# Shaping a minibinder to the surface of TonB

The surface covered by this 70-residue minibinder spans a helix and the neighbouring β-strands of the energy transducer TonB from *Mucilaginibacter mali*. It is largely hydrophobic, with polar and charged residues around its rim. The binder's first helix rests on the strands, and its second runs along both strands and helix.

Target sequence: MRKYFIASLLVFAICFVTKAQTKPDSSKKETEVFLPVDVSAEFPGELEKFAQYIFKNLKYPEKAKEEKTQGKVFVSFVVEKDGSLTDIKIFKSVSPELDAEAIRLMKASPKWKPGMQGNNPVRQNYTLPIPFTLDN

Starting binder: ESLVELYDKQWDEIEDKFKKKGFSKRVAEIIFVAFFGNYLNMMHSGKKGKSAEELYEEFRKKILEFIESQ

Predicted structure:
């Protein structure tokens, strides 16, 4: 085989891989009810670590604290194959200040453990409540 | 039933048990979110041989055992 032929195929394959990577394969989440995931994505550590993360890192906005605005902001996001969180957005709003803090909290999150199908990491969409609660 | 309604229903069933153990509402709800998130995770994974009812009962068992151990 000629060395120049192999180099030409590699350039062509790179172009196809790049185009394939821009396809929204994650858009099929709604139709995956028939495709069980072996291990679902999760915050690094156990349940206590996620609660600890919220407790340590949630910053109650001062305006919301003064106005006693409380509630649960539901945030949706994608856990990527590398564990990064993307597409972070509000699923159910409470107020502009609380919504902004919920987004900031998720953006500051450490990488999650990605979902697994067999030995392959997969993208997963999640929706979680972020509680804004004031004690008396 | 929406995700929000599911959350509120399950929280309403558990809140008093946290209160009886002396948890503040703020701390209790942060802990509840962690357990509720794990429950959603198990629902999302589609574990074979487990119904939604079975996953709900596991969630209740785990959170009640946690509360009782405190």
């Amino acid at each position: 085989m000629r060395k120049y032929f192999i180099a030409s195929l590699l350039v062509f394959a790179i172009c196809f891989v790049t185009k394939a990577q821009t396809k929204p394969d994650s858009s099929k989440k709604e139709t995956e009810v028939f495709l069980p995931v072996d291990v679902s994505a999760e915050f690094p550590g156990e349940l206590e670590k996620f609660a600890q993360y919220i407790f340590k890192n949630l910053k109650y906005p001062e305006k919301a604290k003064e106005e006693k605005t409380q509630g649960k902001v539901f945030v949706s996001f994608v856990v990527e194959k590398d564990g990064s969180l993307t597409d972070i957005k509000i699923f159910k709003s409470v107020s502009p200040e609380l919504d902004a803090e919920a987004i900031r909290l998720m953006k500051a999150s450490p990488k999650w453990k990605p979902g697994m199908q067999g030995n392959n990491p997969v993208r997963q969409n999640y929706t979680l409540p972020i509680p804004f609660t004031l004690d008396n | 039933e929406s995700l929000v309604e599911l959350y509120d229903k399950q929280w309403d069933e558990i809140e008093d048990k946290f209160k009886k153990k002396g948890f503040s509402k703020r701390v209790a709800e942060i802990i509840f979110v962690a357990f509720f998130g794990n429950y959603l995770n198990m629902m999302h994974s589609g574990k074979k041989g487990k119904s939604a009812e079975e996953l709900y009962e596991e969630f209740r068992k785990k959170i009640l055992e946690f509360i009782e151990s405190q």

All structures and effects described here are computed, and none is measured experimentally. Each variant is built from, and compared with, the working design, meaning the best one so far.

## The second helix and its neighbours

The first variant has leucine in place of Asp8, aspartate in place of Arg26 and arginine in place of Ile30. Asp8 pairs with target Lys72, Arg26 meets target Phe55, Thr133 and Asp135, and Ile30 rests on target Ala51, Ile54 and Phe55. Following these swaps, predicted binding is greatly reduced. No reliable bound arrangement emerges; a charge facing the hydrophobic helix is one plausible cause.

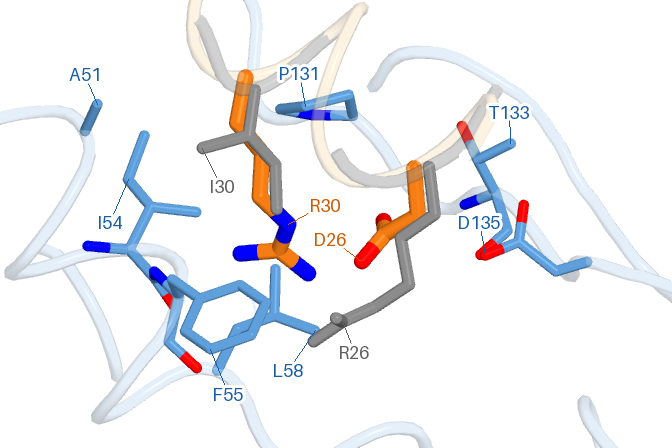
Arginine for Ile30 and aspartate for Arg26, overlaid on the earlier pose near target Ile54, Phe55 and Asp135, with old side chains gray, new ones orange and target residues blue. These views use one predicted model apiece and draw its polar contacts as dashes; some don't hold up in repeat predictions, and the text doesn't count them.

The next has methionine in place of Ile30 and leucine in place of both Phe35 and Phe36, which touch target Leu47 and Pro129 respectively. So edited, the binder is expected to bind far less strongly. Its placement is again uncertain, suggesting that shape matters as well as hydrophobicity.

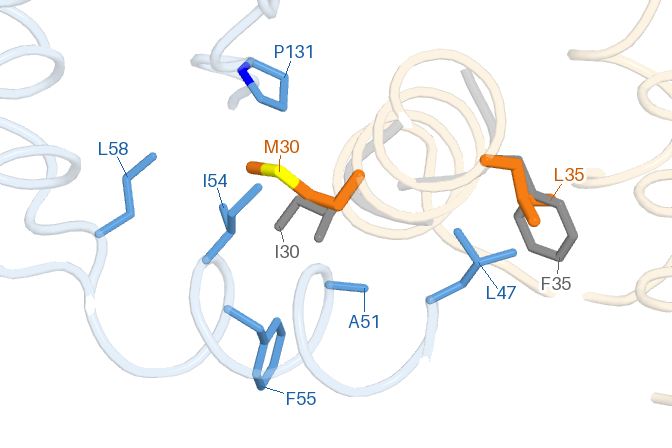
Methionine for Ile30 and leucine for Phe35, overlaid on the earlier pose near target Leu47, Ile54 and Phe55.

Tyrosine in place of Ile30 comes with alanine in place of Arg26 and asparagine in place of Tyr7, which lies against target Lys72, Phe74 and Pro129. These swaps are predicted to leave the binder binding much less tightly. Without a dependable model of the complex, crowding and lost packing cannot be told apart.

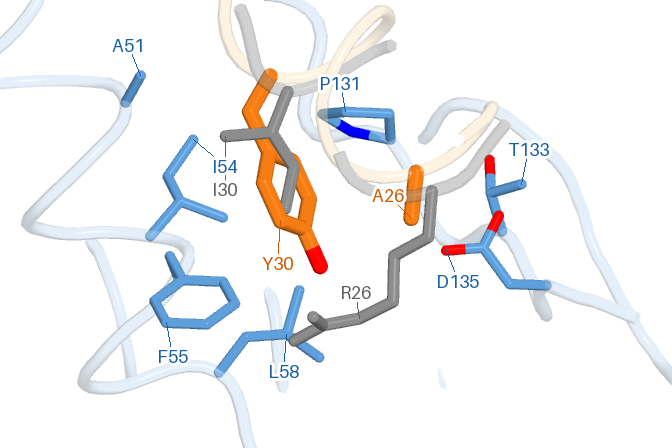
Tyrosine for Ile30 and alanine for Arg26, with target Ile54, Phe55 and Thr133.

Threonine in place of Val27 puts a hydroxyl on a side chain touching target Phe55. Following this swap, the binder is expected to bind about as tightly as the working design, which remains the starting sequence. Thr27 only grazes the ring, but the binder shifts, and new hydrogen bonds to target Val37 and Gln124 may compensate.

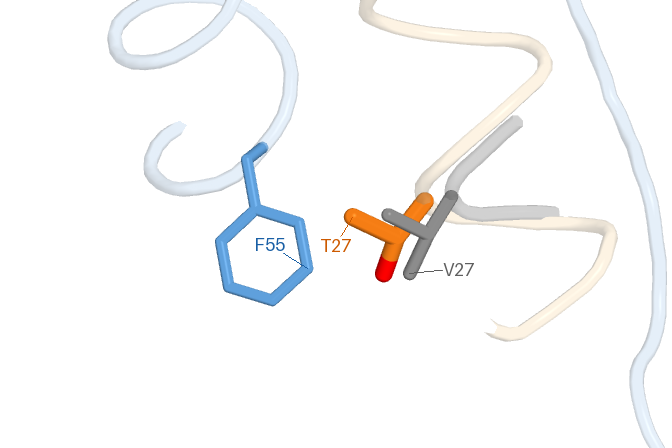
Threonine for Val27 beside target Phe55.

## The target's strands and helix

Phenylalanine in place of Val4 accompanies glutamate in place of Lys47. Val4 touches target Phe74 and Lys92, while Lys47 has no lasting partner. Following these swaps, modelled binding is enhanced, and both are kept. In a shifted pose, Phe4 also reaches target Phe91, and Glu47 meets target Val39 and hydrogen-bonds to the backbone of target Ser40. Either the aromatic packing or the loop contact could be responsible.

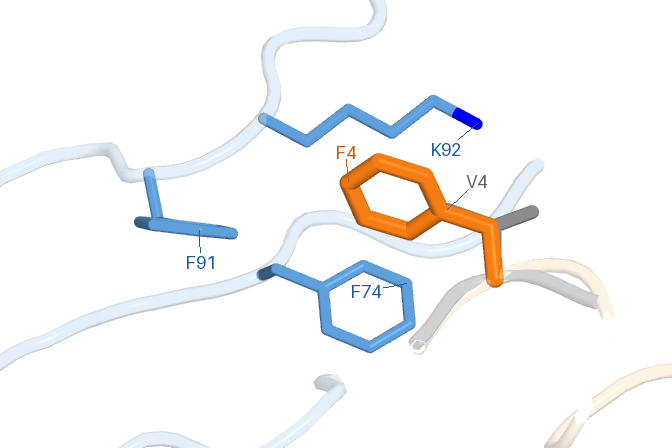
Phenylalanine for Val4 among target Phe74, Phe91 and Lys92, with the old binder overlaid on the new pose.

Valine in place of Ile30 trims one carbon from the side chain facing target Ala51, Ile54 and Phe55. Edited this way, the binder is predicted to bind less strongly. Val30 keeps those partners but presumably fills the space less well, and hydrogen bonds to target Ser40 and Tyr126 disappear elsewhere.

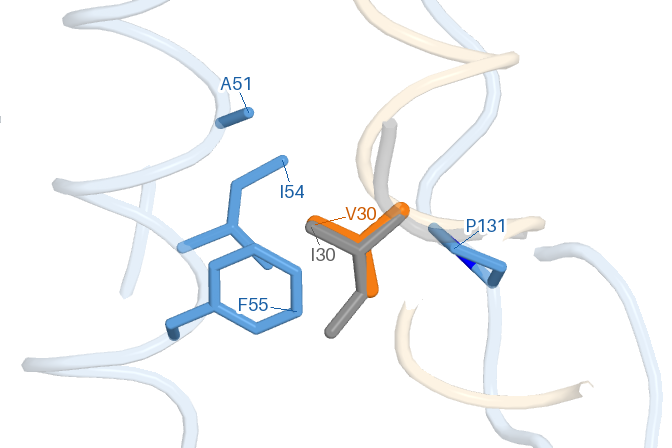
Valine for Ile30 against target Ala51, Ile54 and Phe55.

Next come tyrosine in place of Val27, serine in place of Val33 and arginine in place of Asn38. Val27 touches target Phe55, Val33 target Pro129 and Pro131, and Asn38 target Leu47. The swaps are predicted to leave the binder binding more tightly, and all enter the working design. Those contacts survive a shift in pose, and Arg38 adds a salt bridge to target Glu42, although no single swap can be credited.

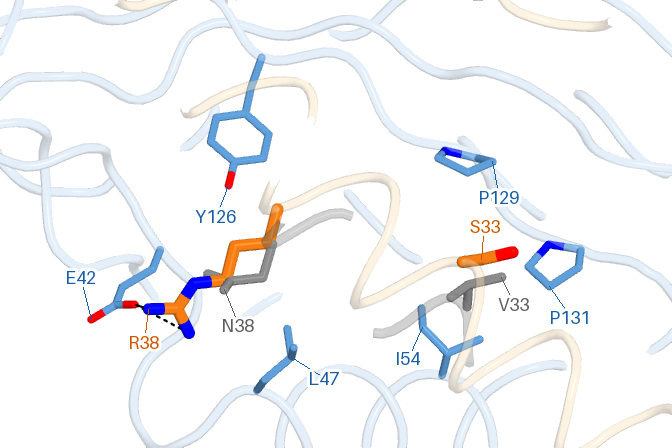
Serine for Val33 and arginine for Asn38, with target Glu42, Leu47, Pro129 and Pro131.

## The ends of the second helix

Proline in place of Lys25 alters a residue lying against target Thr133. Following this swap, the binder is expected to bind about as tightly as before, and lysine stays. Pro25 merely brushes target Thr133 and Asp135, while contacts with target Phe5 appear elsewhere. Proline is often tolerated in a helix's first turn, which may apply here.

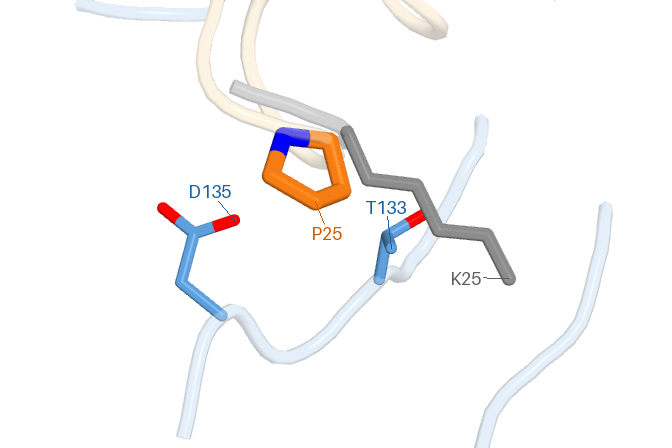
Proline for Lys25 near target Thr133 and Asp135.

Methionine in place of Ser45 changes a loop residue that shares a backbone hydrogen bond with target Val37. Following the swap, computed binding is reduced. Met45 instead leans on target Val37 and Gln124, and its long, flexible side chain may suit this exposed loop poorly.

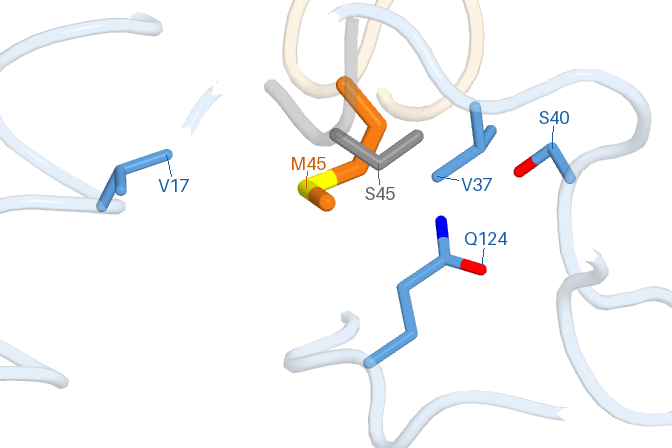
Methionine for Ser45 near target Val37, Ser40 and Gln124.

## The centre of the interface

One variant combines valine in place of Glu13, which grazes target Phe5, with histidine in place of Phe36, which covers target Pro129. With these swaps, the binder is predicted to bind far less strongly. Val13 finds no stable partner, and His36 touches target Phe74 instead. A more polar ring plausibly suits these hydrophobic surroundings less, though valine may also weaken the first helix.

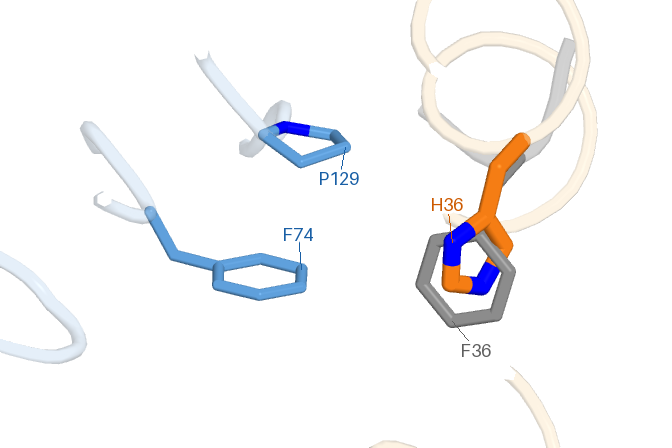
Histidine for Phe36 with target Phe74 and Pro129.

Leucine in place of Gly37 adds a side chain where the binder skims the target strand from Tyr126 to Pro129. This is expected to leave it binding much less tightly. Leu37 reaches target Phe50, Trp112, Tyr126 and Leu128, yet hydrogen bonds to the backbone of target Thr127 and Val37 are lost as others form. The bulk probably disturbs the helix's close approach.

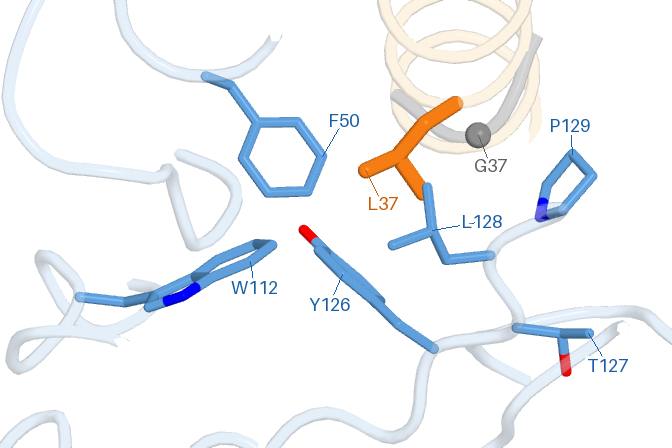
Leucine for Gly37 among target Phe50, Trp112, Tyr126 and Leu128.

Valine in place of Gly37 sets a smaller group against the same strand. Following this swap, the binder is again predicted to bind far less tightly. The valine meets target Tyr126 and Leu128, but the pose shifts and binder Ser33 leaves target Pro129. Both variants suggest that there is little room here for a branched side chain.

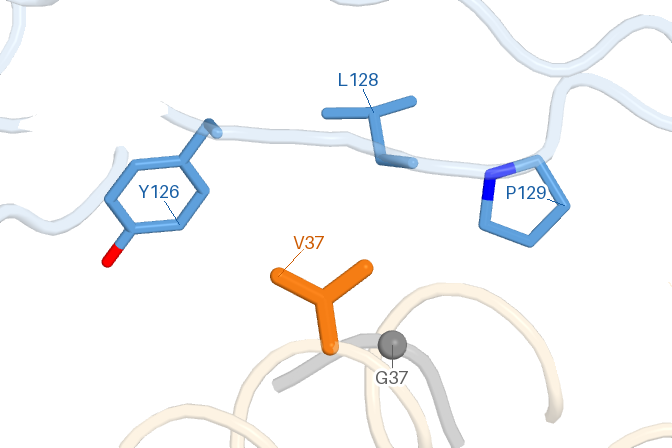
Valine for Gly37 against target Tyr126, Leu128 and Pro129.

## The rim and the target's N-terminal stretch

Tyrosine in place of Lys48 is paired with tryptophan in place of Glu53. Lys48 bonds through its backbone to target Val37 and touches target Asp38, while Glu53 touches target Ile6. Following these swaps, modelled binding is reduced. Tyr48 scarcely reaches the aspartate, and Trp53 has no steady contact. Losing a positive charge beside an acidic residue may contribute.

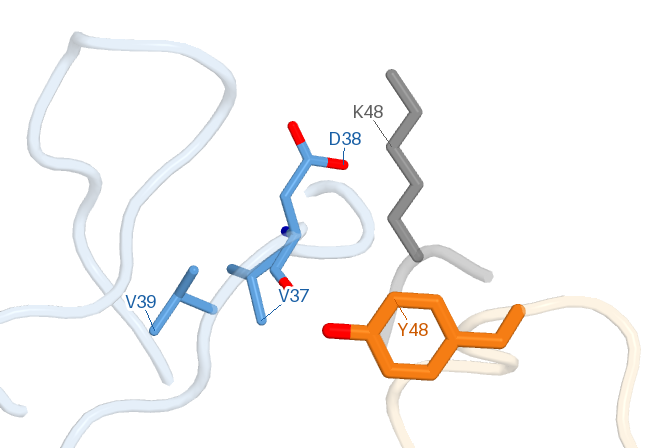
Tyrosine for Lys48 beside target Val37, Asp38 and Val39.

Another variant has tryptophan in place of Asp8, glutamine in place of Leu40 and valine in place of Ala52, whose respective target partners are Lys72, Phe12 and Leu10. So edited, the binder is expected to bind less strongly. None of the new residues holds a contact, which may explain the decline, even though binder Glu29 takes over the salt bridge to target Lys72.

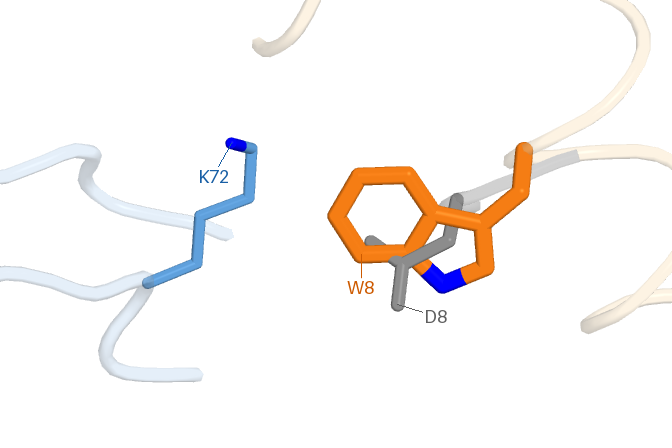
Tryptophan for Asp8 near target Lys72.

Aspartate in place of Arg38 reverses the charge of a residue that pairs with target Glu42 and touches target Leu47. This is predicted to leave the binder binding about as tightly, and arginine stays. The aspartate keeps only the leucine contact, so the salt bridge appears dispensable, perhaps offset by binder Met42 meeting target Ser40.

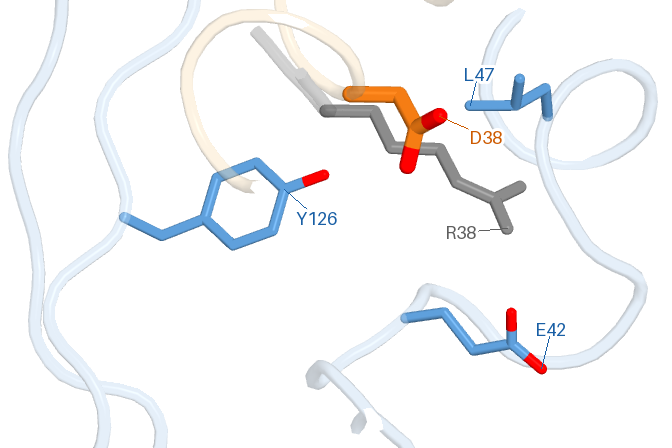
Aspartate for Arg38 with target Glu42, Leu47 and Tyr126.

Alanine in place of Leu6, tyrosine in place of Phe35 and phenylalanine in place of Tyr56 come together. Leu6 touches target Leu9, Phe35 target Leu47, and Tyr56 target Ile6 and Leu9. Following these swaps, the binder is expected to bind about as tightly as the working design, which stands. Tyr35 keeps its partner, Ala6 meets target Phe12, and Phe56 meets target Phe5 and Leu9, apparently an even exchange.

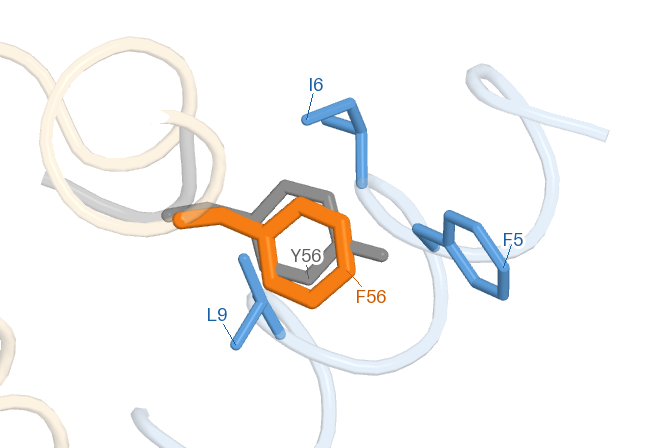
Phenylalanine for Tyr56 beside target Phe5, Ile6 and Leu9.

## Between helix and strand, and the flanking loop

Leucine in place of Ala34 enlarges a residue touching target Leu47. Following this swap, predicted binding is enhanced, and leucine is kept. Leu34 contacts target Phe43, Leu47, Phe50, Ala51 and Leu128, probably filling a hydrophobic hollow that alanine leaves open. Nearby, binder Tyr27 and Ile31 gain contacts with the target helix, while Phe36 leaves target Pro129.

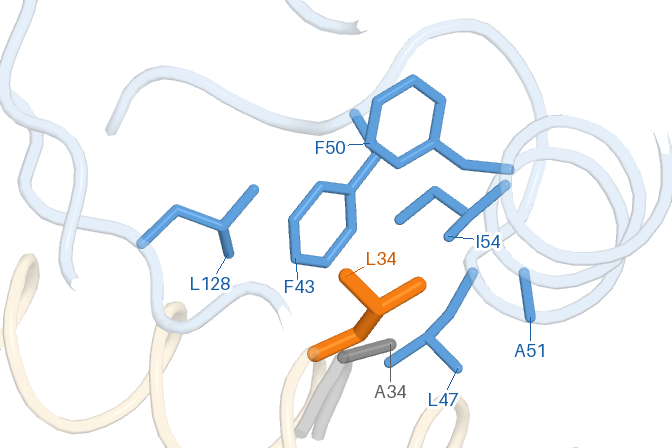
Leucine for Ala34 among target Phe43, Leu47, Phe50, Ala51 and Leu128.

Leucine in place of Tyr27 accompanies threonine in place of Ser45 and serine in place of Lys48. Tyr27 covers target Ala51, Gln52 and Phe55, Ser45 skims the target loop around Val37, and Lys48 touches target Pro36 and pairs with target Asp38. With these swaps, the binder is predicted to bind far less strongly. Leu27 retains only target Phe55, Thr45 meets target Val37, and Ser48 disengages, so losses at both sites may add up.

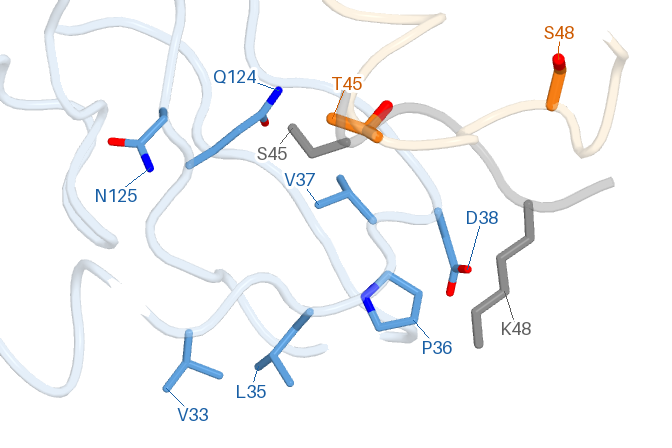
Threonine for Ser45 and serine for Lys48 near target Pro36, Val37 and Asp38.

## The interface as a whole

The best design carries Phe4, Tyr27, Ser33, Leu34, Arg38 and Glu47. Its interface is modelled with confidence, and it is predicted to bind far more tightly than the starting binder.

Final sequence: ESLFELYDKQWDEIEDKFKKKGFSKRYAEIIFSLFFGRYLNMMHSGEKGKSAEELYEEFRKKILEFIESQ

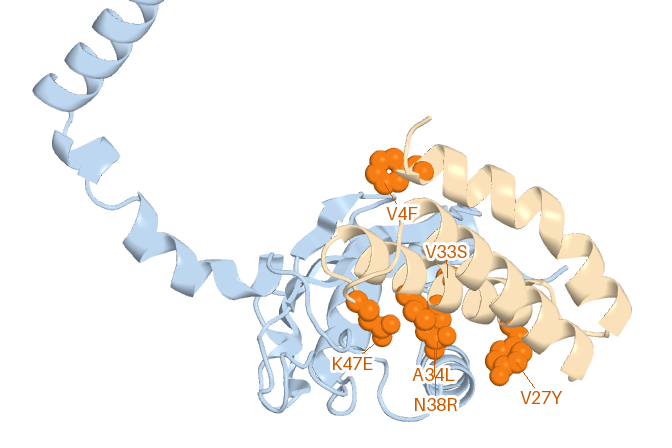
The final complex, with the target pale blue, the binder pale orange and side chains that differ from the start as orange spheres.

The predictions favor a closely fitted hydrophobic face on the binder's second helix. Leucine at position 34, the only gain isolated by a single swap, sits between the target's helix and strand, and isoleucine at 30 outperforms even valine against target Ala51, Ile54 and Phe55. Glycine is preferred at 37, where the helix passes close to the strand.

Around this core, the favored design has aromatic residues at 4 and 7 over target Phe74, at 27 on target Phe55 and at 35 on target Leu47. Binder Asp8 and Lys48 complement target Lys72 and Asp38. Support for these choices comes only from combined swaps, while positions 25 and 38 tolerate the single swaps tried.

The predictions argue against replacing Ile30, adding bulk at 37 or putting methionine at 45, and more tentatively against histidine at 36. Extra hydrophobic contact appears to help only where the target has room for it.